Client: The target is phosphocarrier protein NPr from Enterobacterales: MIKETLTLNNKTGLHARPASAIAKIVGKCQSKVEFISRDKVIKGKSVIGLMTAGITGGAKVEVICEGTDEEAVFLEIKALFNAGFGEE
The starting nanobody, numbered sequentially, is: EVQLVESGGGLVQAGGSLRLSCAASGSIFSSFFARWYRQAPGKQRELVASILDTGITVYVDSVKGRFTISRDNAENTLYLQMNSLKPEDTAVYYCWDLLLFFPFEDYWGQGTQVTVSS

Consultant: All structures and outcomes here come from a structural model, so they are plausible but untested predictions.

Client: The binder's Val58, in CDR2, rests against target Glu71 and Ala72. Briefly, what does Val58 to Arg do to predicted binding?

Consultant: It impairs it greatly, and the model finds no reliable pose. Arginine might seem a natural partner for a glutamate, but this spot probably favors a compact, nonpolar side chain.

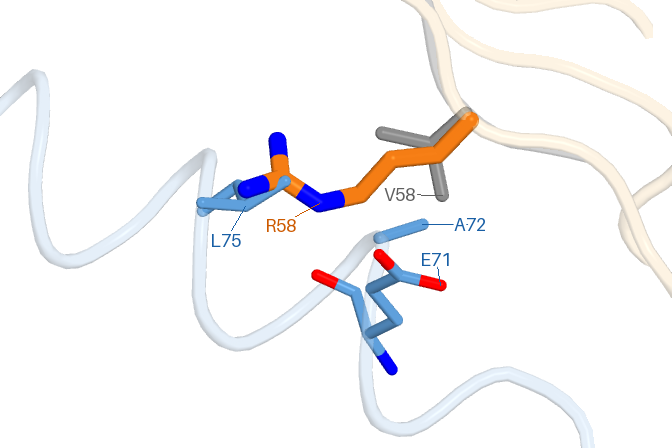
Val58 to Arg beside target Glu71, Ala72 and Leu75, with the old side chain gray, the new one orange and target residues blue. Here and below, any dashes link polar atoms that lie close in one sampled model; some don't hold up in repeat predictions, and the text doesn't count them.

Client: The binder's Leu52, in CDR2, touches target Leu75, and its Asp106, in CDR3, forms salt bridges with target Lys24 and Lys28. Is Leu52 to Tyr with Asp106 to Tyr a predicted gain, loss or neutral change?

Consultant: A large loss, with no dependable placement. Removing the charge facing the lysines could be responsible, as could crowding at position 52; this variant cannot separate them.

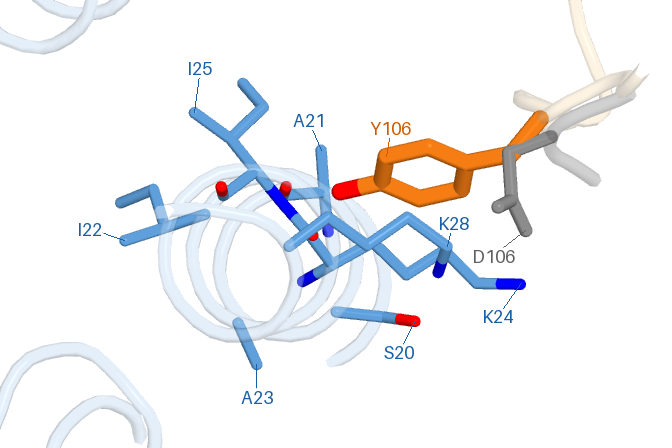
Asp106 to Tyr near target Lys24, Ile25 and Lys28.

Client: The binder's Leu98, in CDR3, lies against target Ile25. Say whether Leu98 to Asp should hurt or help binding.

Consultant: Neither, by prediction, so leucine stays. The binder adopts a different pose, with Asp98 against target Lys28. Proximity to that positive charge may offset the lost hydrophobic contact.

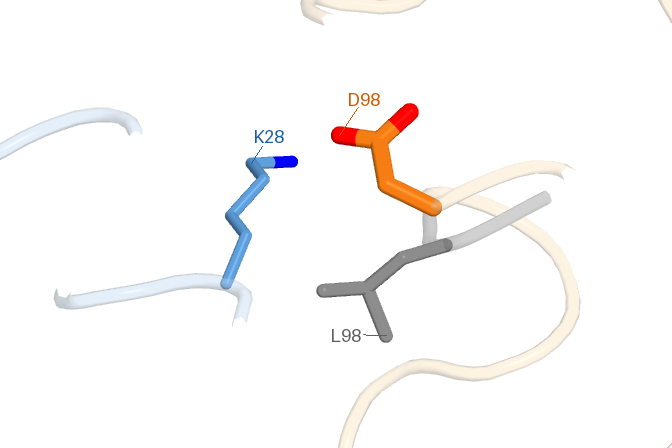
Leu98 to Asp with target Lys28.

Client: The binder's Phe104, in CDR3, covers target Arg17, Ser20 and Ala21. Estimate the effect of Phe104 to Ser together with Val58 to Asn, beside target Glu71 and Ala72.

Consultant: It likely impairs binding severely, and no convincing complex emerges. Both edits replace nonpolar packing with small polar groups, though either could account for the result.

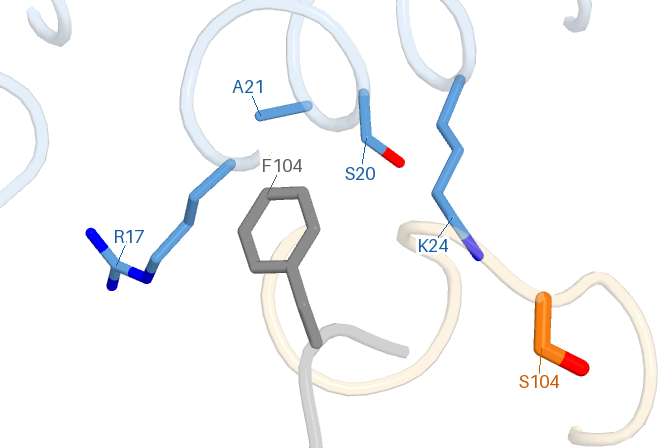
Phe104 to Ser near target Arg17, Ser20, Ala21 and Lys24.

Client: The binder's Glu105, in CDR3, only grazes target Lys24. What does Glu105 to Gln do to binding?

Consultant: No appreciable effect is predicted, and the edit is not kept. Gln105 has no consistent contact with the target, suggesting that the glutamate's charge contributes little from where it sits.

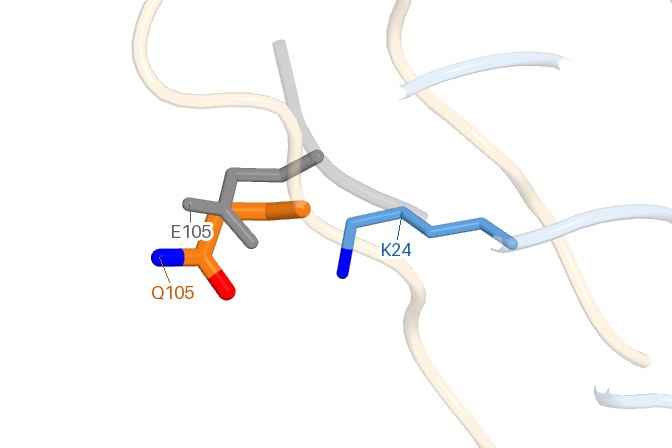
Glu105 to Gln near target Lys24.

Client: The binder's Arg35, in CDR1, forms a salt bridge with target Glu76, while its Ile56, in CDR2, brushes target Leu75. How would you label Arg35 to Gln with Ile56 to Gly?

Consultant: A large predicted loss, with the pose left uncertain. Glutamine cannot supply the salt bridge, which is a plausible cause, but glycine could also loosen CDR2.

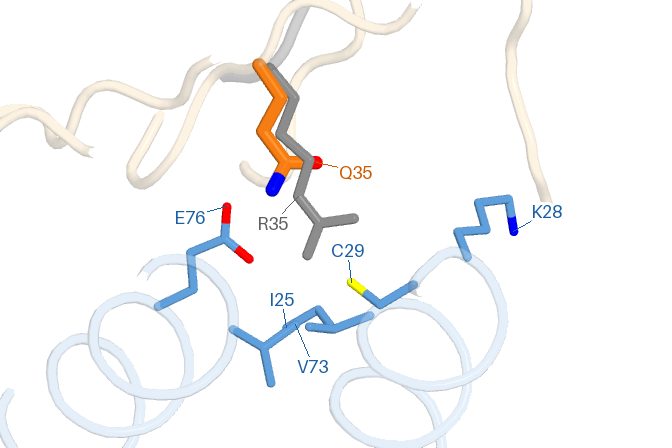
Arg35 to Gln among target Ile25, Lys28, Cys29, Val73 and Glu76.

Client: Does Arg35 to Lys alone, facing that same target Glu76, hurt or help?

Consultant: It hurts predicted binding, and the model cannot place the binder with confidence. Positive charge alone seems insufficient. Arginine reaches farther, and its flat guanidinium group can donate several hydrogen bonds at once.

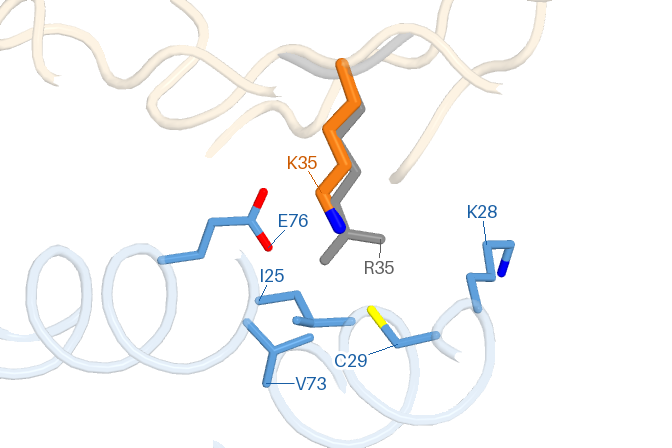
Arg35 to Lys among target Ile25, Lys28, Cys29, Val73 and Glu76.

Client: The binder's Phe32, in CDR1, contacts target Leu80, Ala83 and Phe85. Its Leu100, in CDR3, touches target Leu80 and hydrogen-bonds through its backbone to target Arg17. What is your estimate for Phe32 to Leu with Leu100 to Gln?

Consultant: It likely maintains binding, and neither edit is adopted. Leu32 retains only target Leu80. Gln100 loses its packing but keeps the backbone bond, which needs no particular side chain. The binder's Phe102 now meets target Arg17, perhaps compensating.

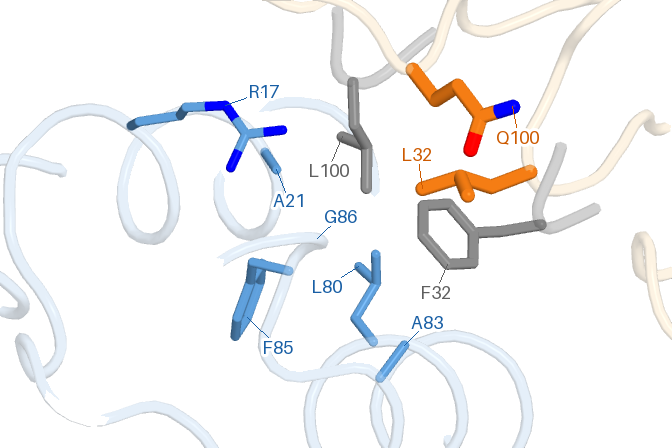
Phe32 to Leu and Leu100 to Gln near target Arg17, Leu80, Ala83 and Phe85.

Client: The binder's Phe33, in CDR1, sits against target Ile25, Glu76 and Leu80, and its Ser50, in CDR2, hydrogen-bonds to that glutamate. What do Phe33 to Gln and Ser50 to Tyr do together?

Consultant: They impair predicted binding sharply, leaving no trustworthy pose. Glutamine may be too polar for the hydrophobic patch, or tyrosine too bulky to replace serine beside target Glu76.

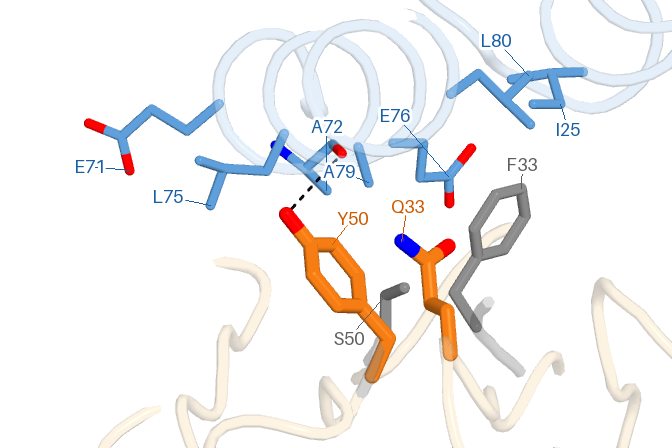
Phe33 to Gln and Ser50 to Tyr around target Ile25, Glu76 and Leu80.

Client: Back to the binder's Phe32, on target Leu80, Ala83 and Phe85. Is Phe32 to Met a gain, a loss or neutral?

Consultant: Neutral in the model, so it is not carried forward. Met32 keeps just the contact with target Leu80. An aromatic ring appears unnecessary here.

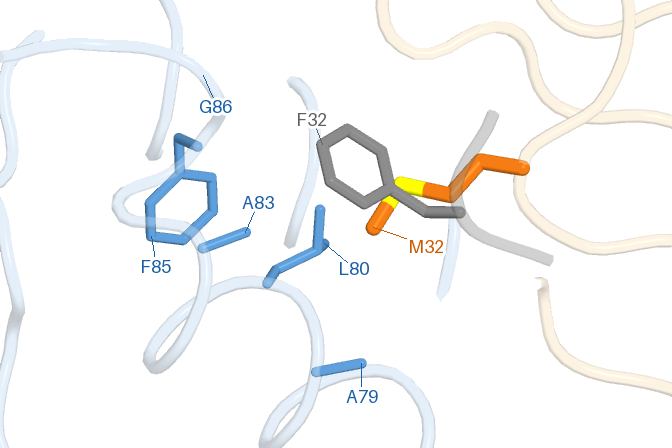
Phe32 to Met beside target Leu80, Ala83 and Phe85.

Client: Take the binder's Arg35, paired with target Glu76, and Leu100, by target Arg17 and Leu80. Would Arg35 to Tyr with Leu100 to Trp help or hurt?

Consultant: It is expected to hurt badly, and the binding geometry is unresolved. Losing arginine is a likely cause, since even lysine substitutes poorly, although the bulk of tryptophan may contribute.

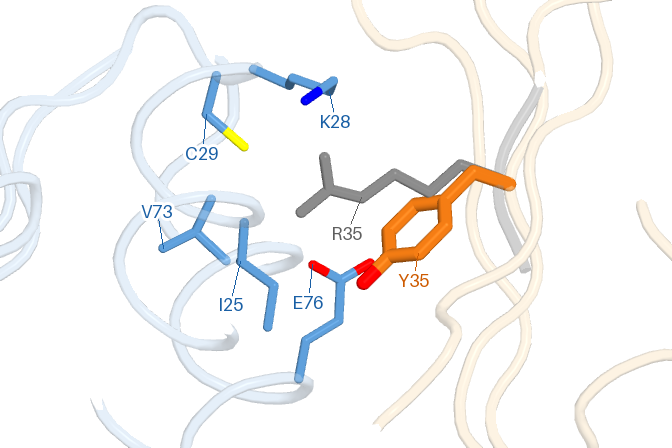
Arg35 to Tyr among target Ile25, Lys28, Cys29, Val73 and Glu76.

Client: Estimate the effect of Val58 to Asp, where the binder's valine meets target Glu71 and Ala72.

Consultant: It likely impairs binding greatly, with no credible pose. Aspartate could repel target Glu71, but arginine also fares poorly, so the simpler inference is that this position needs nonpolar packing.

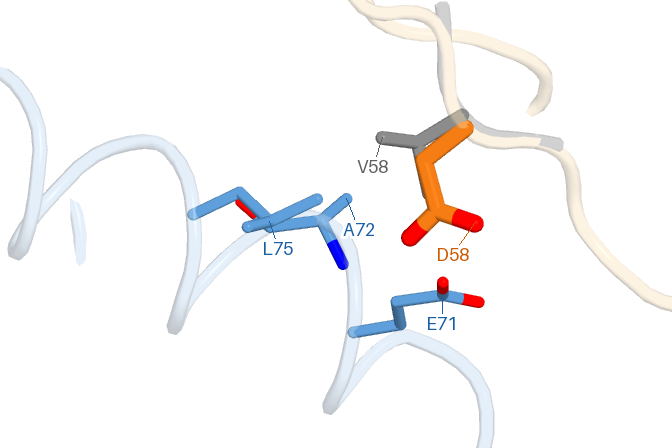
Val58 to Asp beside target Glu71, Ala72 and Leu75.

Client: The binder's Asp106 pairs with target Lys24 and Lys28. Briefly, how does Asp106 to Glu affect binding?

Consultant: Essentially no predicted effect, and aspartate remains. Glu106 bridges only to target Lys28, and the binder's Trp96 loses its contact with that lysine. Keeping a negative charge near target Lys28 may be enough.

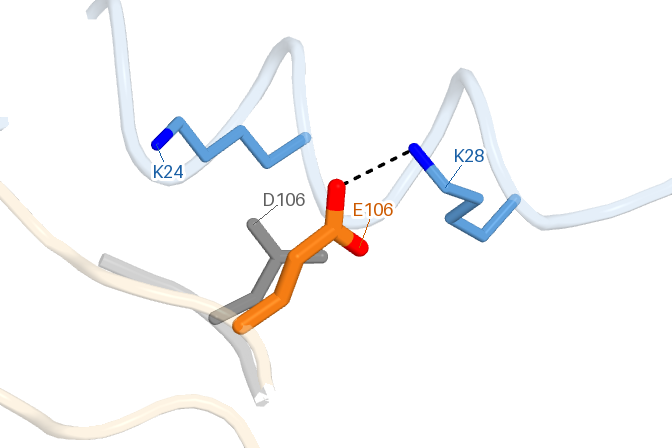
Asp106 to Glu with target Lys24 and Lys28.

Client: The binder's Phe32 touches target Leu80, Ala83 and Phe85, and its Phe33 touches target Ile25, Glu76 and Leu80. How would you label Phe32 to Leu with Phe33 to Leu?

Consultant: A large predicted gain, making this the best design so far. Leu32 keeps target Leu80, and Leu33 keeps target Ile25 and Glu76. In CDR2, the binder's Ser50 now packs against target Glu76, its Leu52 against target Leu80 and its Ile56 against target Ala79, while its Val58 leaves target Glu71.

Smaller hydrophobic side chains may let CDR2 settle closer to the helix. The earlier variant containing Leu32 is neutral, which hints at position 33 or the combination, but Leu33 is never tried alone.

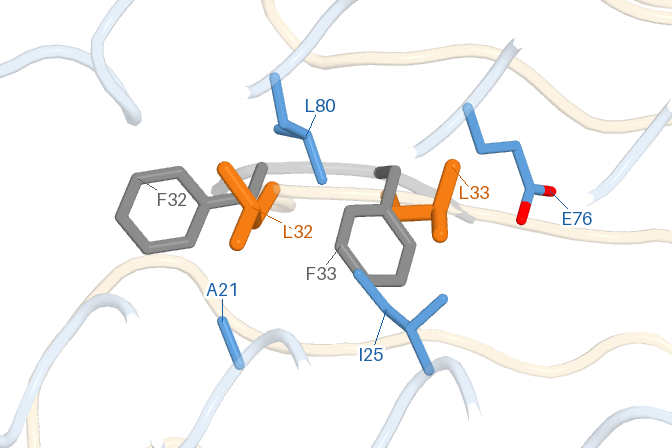
Phe32 to Leu and Phe33 to Leu near target Ala21, Ile25, Glu76 and Leu80.

Client: In that design, the binder's Trp96, in CDR3, lies against target Ile25 and Lys28, and its Leu100 backbone bonds to target Arg17. Do Trp96 to Gln and Leu100 to Gln hurt or help?

Consultant: They hurt considerably in the prediction, so both are dropped. Gln96 makes no lasting target contact, and Gln100 merely skims target Lys24. The binder's Leu98 loses target Ala21 and Ile25, and its Phe104 loses target Arg17, although its Asp106 gains packing against target Lys28.

Gln100 is tolerated in an earlier variant, so I suspect the missing tryptophan, whose broad ring may support CDR3 against the helix. That edit is not isolated, however.

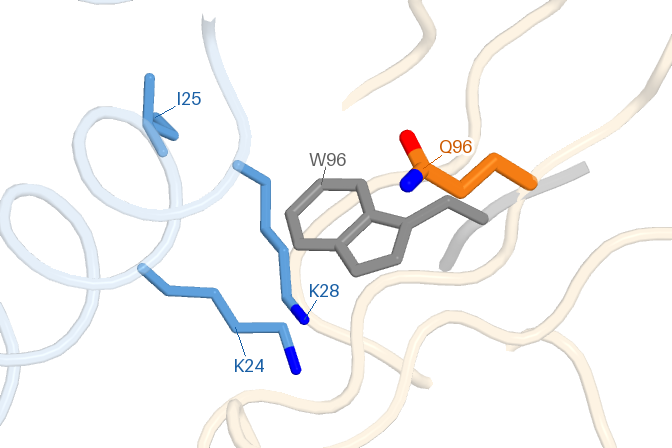
Trp96 to Gln near target Lys24, Ile25 and Lys28.

Client: In the best design so far, the binder's Glu105 makes only glancing contact with target Lys24. What is your estimate for Glu105 to Asp?

Consultant: It likely improves binding, and the edit is kept. Asp105 lightly touches target Lys24 and Lys28. The binder's Leu32 gains target Phe85, and its Trp96 gains target Lys24. Meanwhile, its Leu100 and Phe104 let go of target Arg17, and its Asp106 stops packing against target Lys24.

The shorter acid may shift the loop favorably near the lysines, but these contacts do not clearly explain the gain.

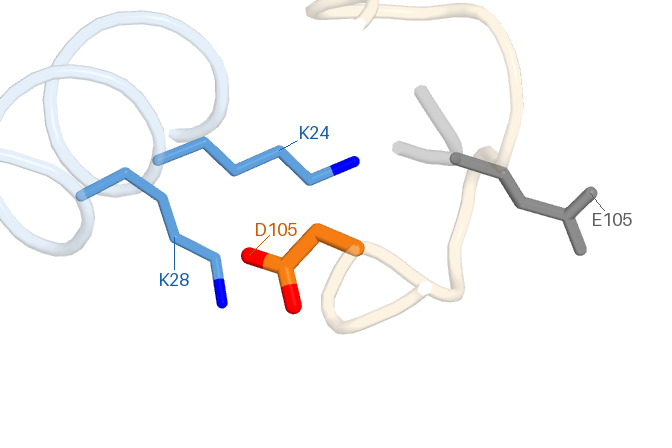
Glu105 to Asp near target Lys24 and Lys28.

Client: Which design is best overall?

Consultant: The one combining Phe32 to Leu, Phe33 to Leu and Glu105 to Asp. It is predicted to bind far better than the starting nanobody, with a confidently modelled interface: EVQLVESGGGLVQAGGSLRLSCAASGSIFSSLLARWYRQAPGKQRELVASILDTGITVYVDSVKGRFTISRDNAENTLYLQMNSLKPEDTAVYYCWDLLLFFPFDDYWGQGTQVTVSS

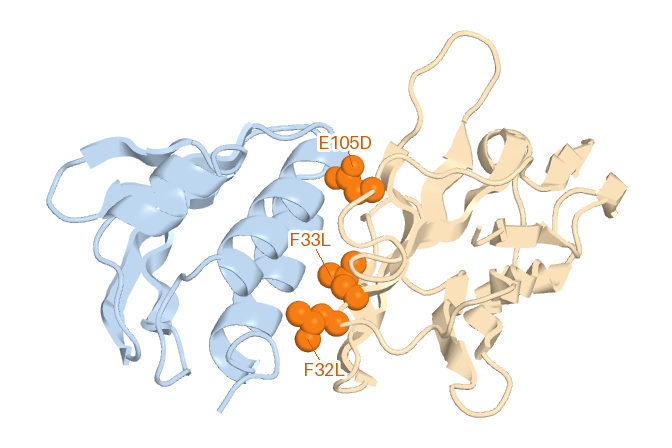
The final complex, with the target pale blue, the binder pale orange and the side chains changed from the start as orange spheres.

Client: What does this target want from a binder?

Consultant: The predictions favor a binder spanning two helices, one carrying target Lys24, Ile25 and Lys28, the other target Glu76, Ala79 and Leu80. The binder's Arg35 links them, forming a salt bridge with target Glu76 and hydrogen bonds to the backbone of target Ile25 and Lys28. Its small Ser50 also hydrogen-bonds to that glutamate.

Along the Glu76 helix, the model favors moderately sized aliphatic side chains: the binder's Leu32, Leu33, Leu52, Ile56 and Val58. Around the target's lysines, it favors aromatic packing and negative charge, supplied by the binder's Trp96, Asp105 and Asp106. The binder's Leu98 covers target Ala21 and Ile25, and its framework Tyr37 and Trp108, neither varied here, also meet target Lys28. Contact with target Arg17 appears dispensable.

The predictions argue against replacing the binder's Arg35, even with lysine, or putting either charge at its position 58. With less certainty, because the edits come in pairs, they also discourage polar replacements at binder positions 33, 96 and 104, and tyrosine at 50, 52 or 106.